Q: How does a small helical binder grip a site made of strands and loops, where aromatic side chains lie among polar groups and charges?

A: It has to cover the greasy patches while giving partners to any polar groups it buries. The target here is the prolactin-inducible protein homolog from Muroidea. Every structure and binding effect discussed is a model's prediction, not an experimental observation.

Q: The target's sequence is: MLSLQVLYQPGAVIHLLVMCFILETAYGQDNRNNLFSVNMKISPIKNANEFTVEITITSNVDECMAVKVSTEDKPNIKYLSAHAAYTACVCATNNFFWDIQVSANSVLRGKAEVVPAKGICPDGEKIYPVTTYMRTTAREISVTP

The starting binder, a 63-residue minibinder, is: QLEELERELRRNQEQIRELQRRLAQAKGEGSSEEERRQIKQELISRFFEQNRLQQEIAEAEAQ

All swaps are in the binder. What's the verdict on K27R with L43E?

A: Unfavourable, with much weaker predicted binding. Neither K27 in helix 1 nor L43 in helix 2 has a steady target contact at the start, and the mutant finds no reliable placement. One swap keeps a positive charge and the other makes a greasy side chain acidic, but no contacts explain the loss.

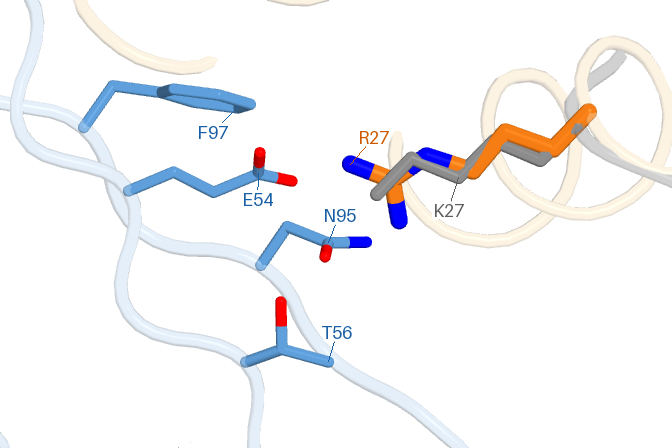
K27R laid onto the starting pose near target E54, N95 and F97, with the old side chain gray, the new one orange and target residues blue. Here and below, any dashes link polar atoms that lie close in one sampled model; the text counts only contacts that most of the models share.

Q: Is K27L with K40I bad news for binding?

A: Yes, very bad news in the prediction. Two lysines, one on each helix and neither steadily engaged, become hydrophobic. The added grease yields no dependable pose.

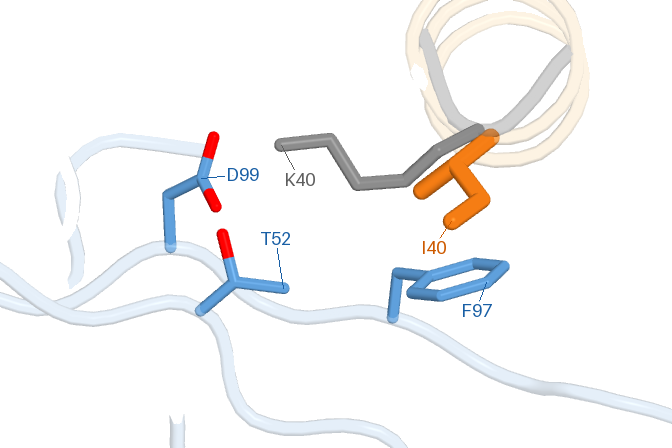
K40I laid onto the starting pose near target T52, F97 and D99.

Q: Does K40L with F48H gain or lose affinity compared with the current lead?

A: It loses a great deal of predicted affinity. Helix 2 gives up a charge and trades a phenyl ring for a more polar one. Neither position had a stable contact, and the mutant's placement is too uncertain to show why it suffers.

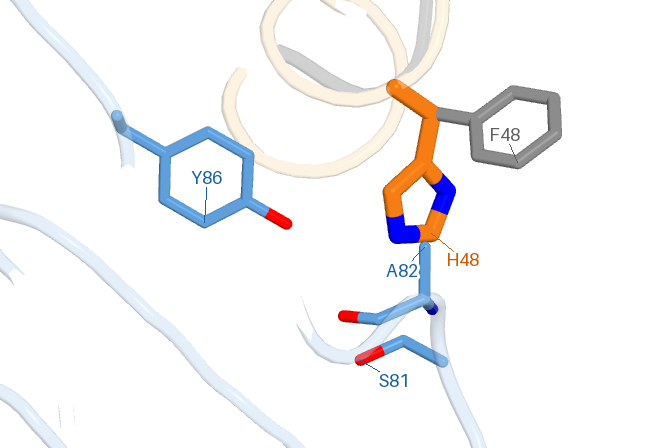
F48H laid onto the starting pose near target S81, A82 and Y86.

Q: Is I44N with Q50H a gain, a loss or neutral?

A: A large predicted loss. These helix 2 residues have no consistent partners beforehand, and the mutant does not dock convincingly. Asparagine removes hydrophobic surface and is a poorer helix former, either of which could contribute.

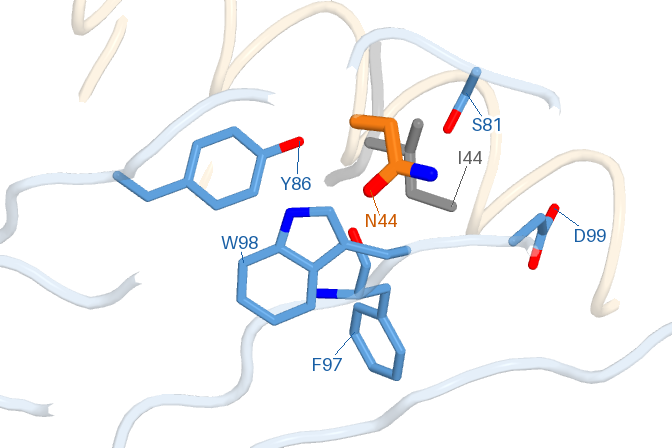
I44N near target Y86, F97 and D99.

Q: With K40M and F47N, is binding tightened or loosened?

A: Loosened, by the look of the model. Helix 2 loses a charge and an aromatic ring, neither firmly in contact with the target. With no trustworthy pose, the cause stays open.

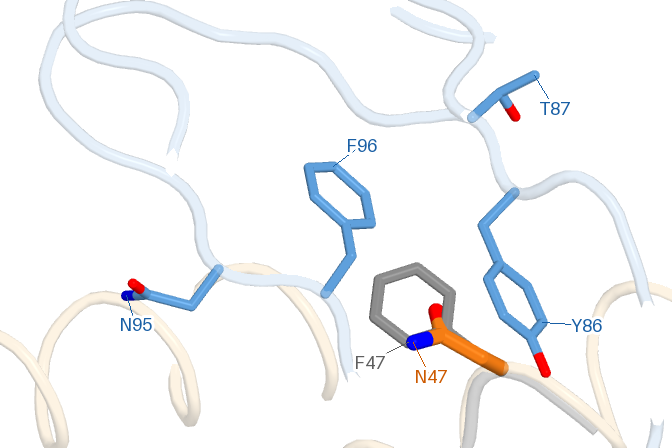
F47N laid onto the starting pose near target Y86, N95 and F96.

Q: What's the verdict on I44S with F47K?

A: Unfavourable, with far weaker modelled binding. Two hydrophobic residues a turn apart on helix 2 become polar. They had no steady contacts to lose, and the mutant also fails to settle, so the starting design remains the current lead.

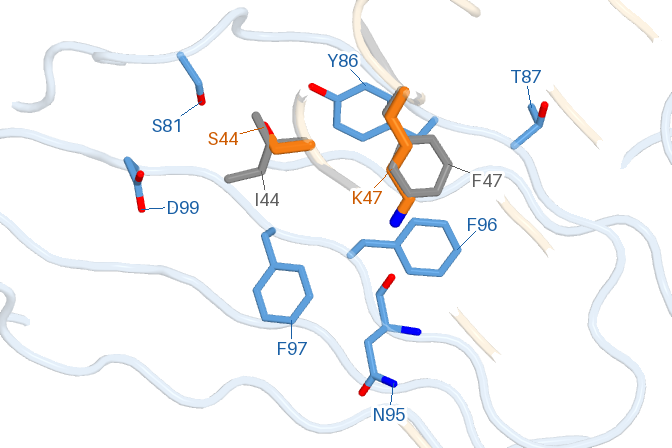
I44S and F47K laid onto the starting pose near target Y86, F96 and F97.

Q: Is R10K with F47N bad news?

A: No, it is very good news for predicted binding, and this mutant becomes the current lead. The pose shifts, and both previously unengaged positions find partners. K10 rests against target P122, while N47 lies against target Y86 and F96 and hydrogen-bonds to the backbone of target N95. Binder L9 also reaches P122 and binder Q13 bonds to the backbone of target C89, although binder E6 comes near the like-charged target D123.

A small amide plausibly suits a spot where aromatic rings border available backbone. Yet F47N fared worse alongside K40M, so it cannot take the credit alone.

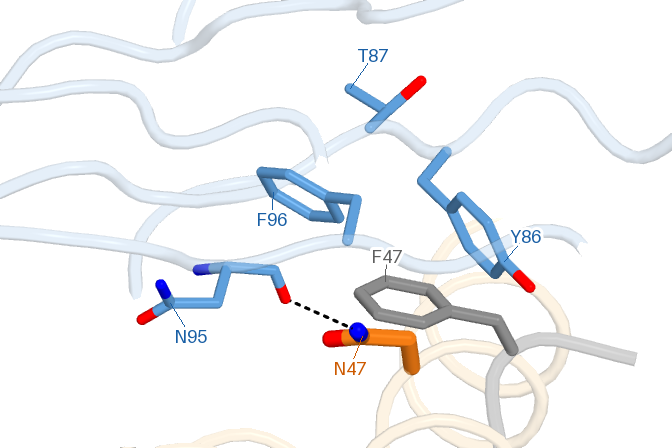
F47N near target Y86, T87, N95 and F96.

Q: Does L9M with K27R gain or lose affinity?

A: Neither; predicted affinity is about conserved. M9 extends leucine's contact with target P122 to G119 and I120 in the same loop. R27 keeps the lysine's salt bridge to target E54 but approaches the positive target K41, and binder F48 leaves target A82. These changes may offset each other, and the lead stands.

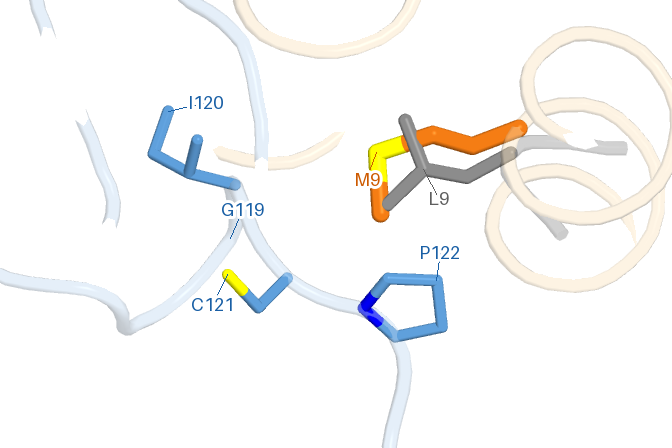
L9M near target G119, I120 and P122.

Q: How would you label Q13W with N51H?

A: A large loss in the prediction. W13 keeps glutamine's backbone bond to target C89 and its contact with P122, adding packing against C89, C91 and E125. On helix 2, however, N51 had bonded to the backbone of target A85 and T87 and leaned on Y86, whereas H51 only grazes A85. Binder L9 and F48 also lose packing, and binder R17 loses its salt bridge to target E125. Losing the asparagine's bonds is a likely cost, though the bulky tryptophan may contribute.

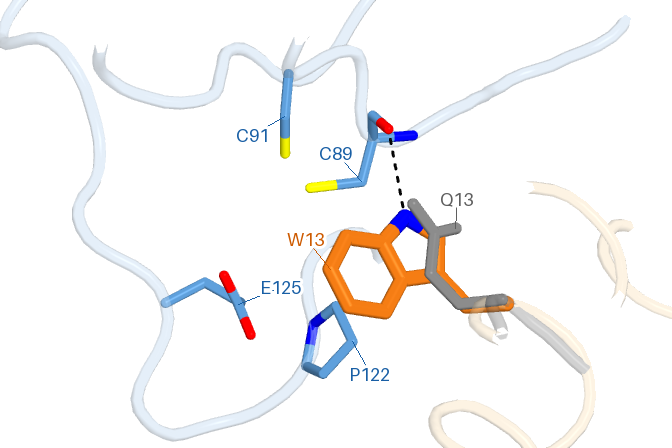
Q13W near target C89, C91, P122 and E125.

Q: With I44Y and Q50T, is binding tightened or loosened?

A: Greatly loosened, the model suggests. I44 had packed against target F97, while Q50 only brushed target T87 and I120. The mutant has no credible pose. Tyrosine may be too large beside F97, and branched threonine may strain the helix.

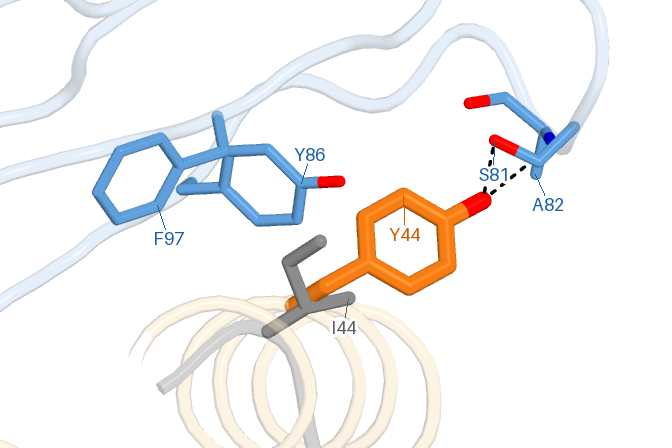
I44Y near target A82, Y86 and F97.

Q: What's the verdict on L9H with Q13F?

A: Favourable: predicted binding improves, and this becomes the current lead. H9 adds target I120 to leucine's contact with P122. F13 gives up glutamine's backbone bond but covers target C89, C91, P122 and E125. Flat rings plausibly suit this cysteine and proline surface, although the swaps' shares cannot be separated. W13 covered the same residues, which adds to the suspicion against its partner N51H.

Elsewhere, binder Q20 gains a hydrogen bond to target N95, and binder E14 approaches the like-charged target E125. Binder N47 loses its backbone bond, and binder Q54 its packing on target T87.

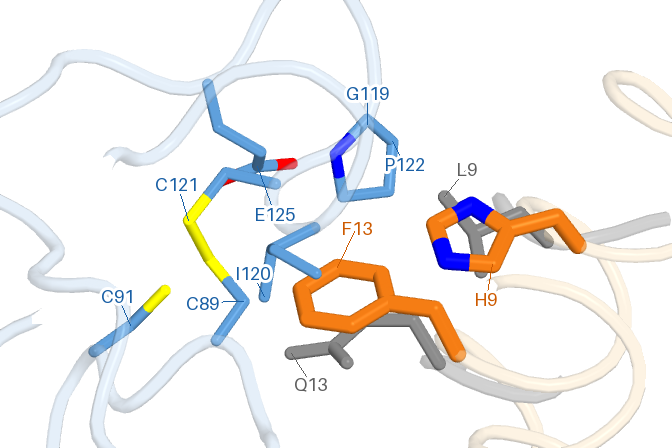
L9H and Q13F near target C89, C91, I120, P122 and E125.

Q: Is L23Y with I44M bad news?

A: No, neither good nor bad in the prediction. On helix 1, L23 touches only target N95, while Y23 also packs against target E54 and F97 and hydrogen-bonds to E54. M44 meets F97 as isoleucine did. The extra contacts bring no clear benefit, so neither swap is kept.

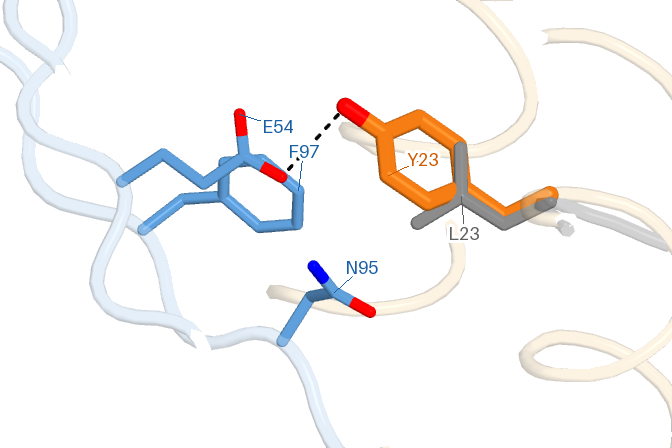
L23Y near target E54, N95 and F97.

Q: Does Q20N with I44M gain or lose affinity?

A: Neither; modelled affinity holds, and the lead is unchanged. Q20 on helix 1 bonds to the backbone of target T93 and N95 and to the N95 side chain, while resting on N94. The shorter N20 keeps all this except the T93 bond, which becomes packing. M44 again meets target F97. Binder N47 regains its backbone bond and binder K40 packs against target T52, while binder F48 leaves target A84. Either amide seems able to serve this polar strand.

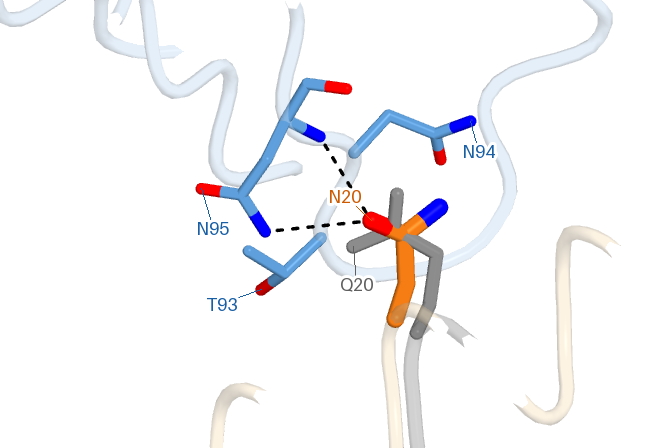
Q20N near target T93, N94 and N95.

Q: How would you label Q20M with N47A?

A: A large predicted loss. M20 still touches target N94 and N95 but makes none of glutamine's hydrogen bonds. A47 keeps contact with target Y86 but no longer reaches F96, and binder F13 slips off target C91. Both lost polar pairing and thinner packing could be responsible.

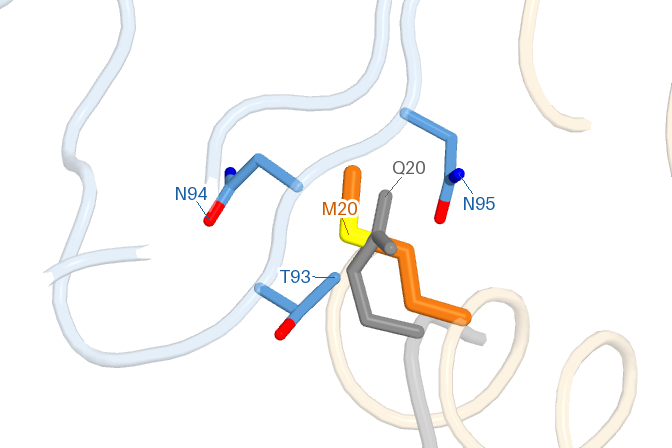
Q20M near target T93, N94 and N95.

Q: With L23Y and F48L, is binding tightened or loosened?

A: Seemingly neither, in the model. Y23 again adds target E54 and F97 to leucine's N95 contact. L48 packs against target Y86 where phenylalanine met A84, and binder N51 loses its own packing on Y86. The contacts are reshuffled, and the lead stays.

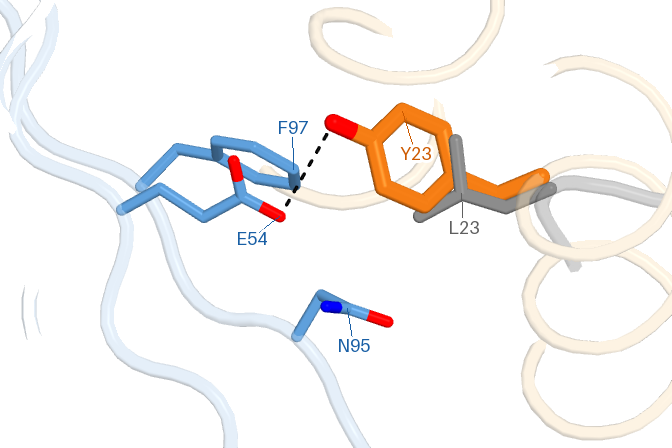
L23Y near target E54, N95 and F97.

Q: What's the verdict on L23Y with K40A?

A: Unfavourable, with weaker predicted binding. Y23 makes the same contacts as in the two neutral mutants, which points toward K40A without proving it. K40 hydrogen-bonds to target T52, lies along F97 and forms a salt bridge with D99; alanine keeps only the F97 contact. Binder R37 picks up target T52 and I45, apparently without compensating. Binder F13, Q20 and F48 also lose contacts.

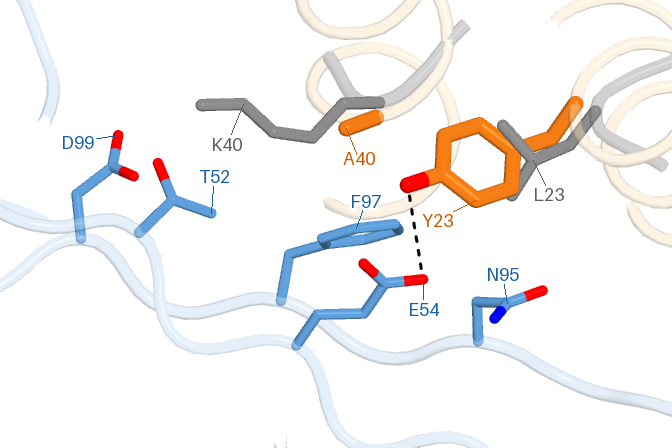
L23Y and K40A near target T52, E54, N95, F97 and D99.

Q: Which design comes out best overall?

A: The one carrying R10K, F47N, L9H and Q13F, which has a confidently modelled interface and is predicted to bind far better than the start.

Its sequence is: QLEELEREHKRNFEQIRELQRRLAQAKGEGSSEEERRQIKQELISRNFEQNRLQQEIAEAEAQ

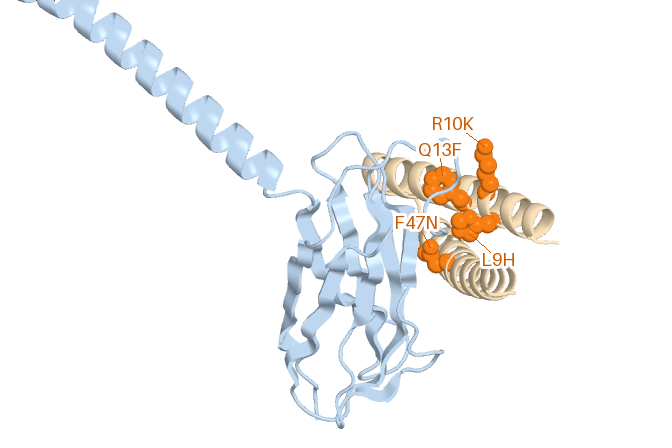
The final complex, with the target pale blue, the binder pale orange and the side chains that differ from the start as orange spheres.

Q: What does this target want from a binder?

A: On helix 1, the predictions favour rings at 9 and 13, with K10, against the target's P122 loop and nearby cysteines. They favour an amide at 20 for the target's T93 to N95 strand, and positive charges at 17 and 27 facing target E125 and E54. On helix 2, they favour lysine at 40 for target T52 and D99, aliphatic side chains at 43 and 44 against target F97, and asparagines at 47 and 51 around target Y86, with N51 bonding to the backbone.

Binder positions 23 and 48 appear more forgiving. With the caveat that every swap came in a pair, the predictions argue against removing the polar groups at 20, 40 and 51, shrinking 47 to alanine, or placing a small polar or bulky aromatic side chain at 44.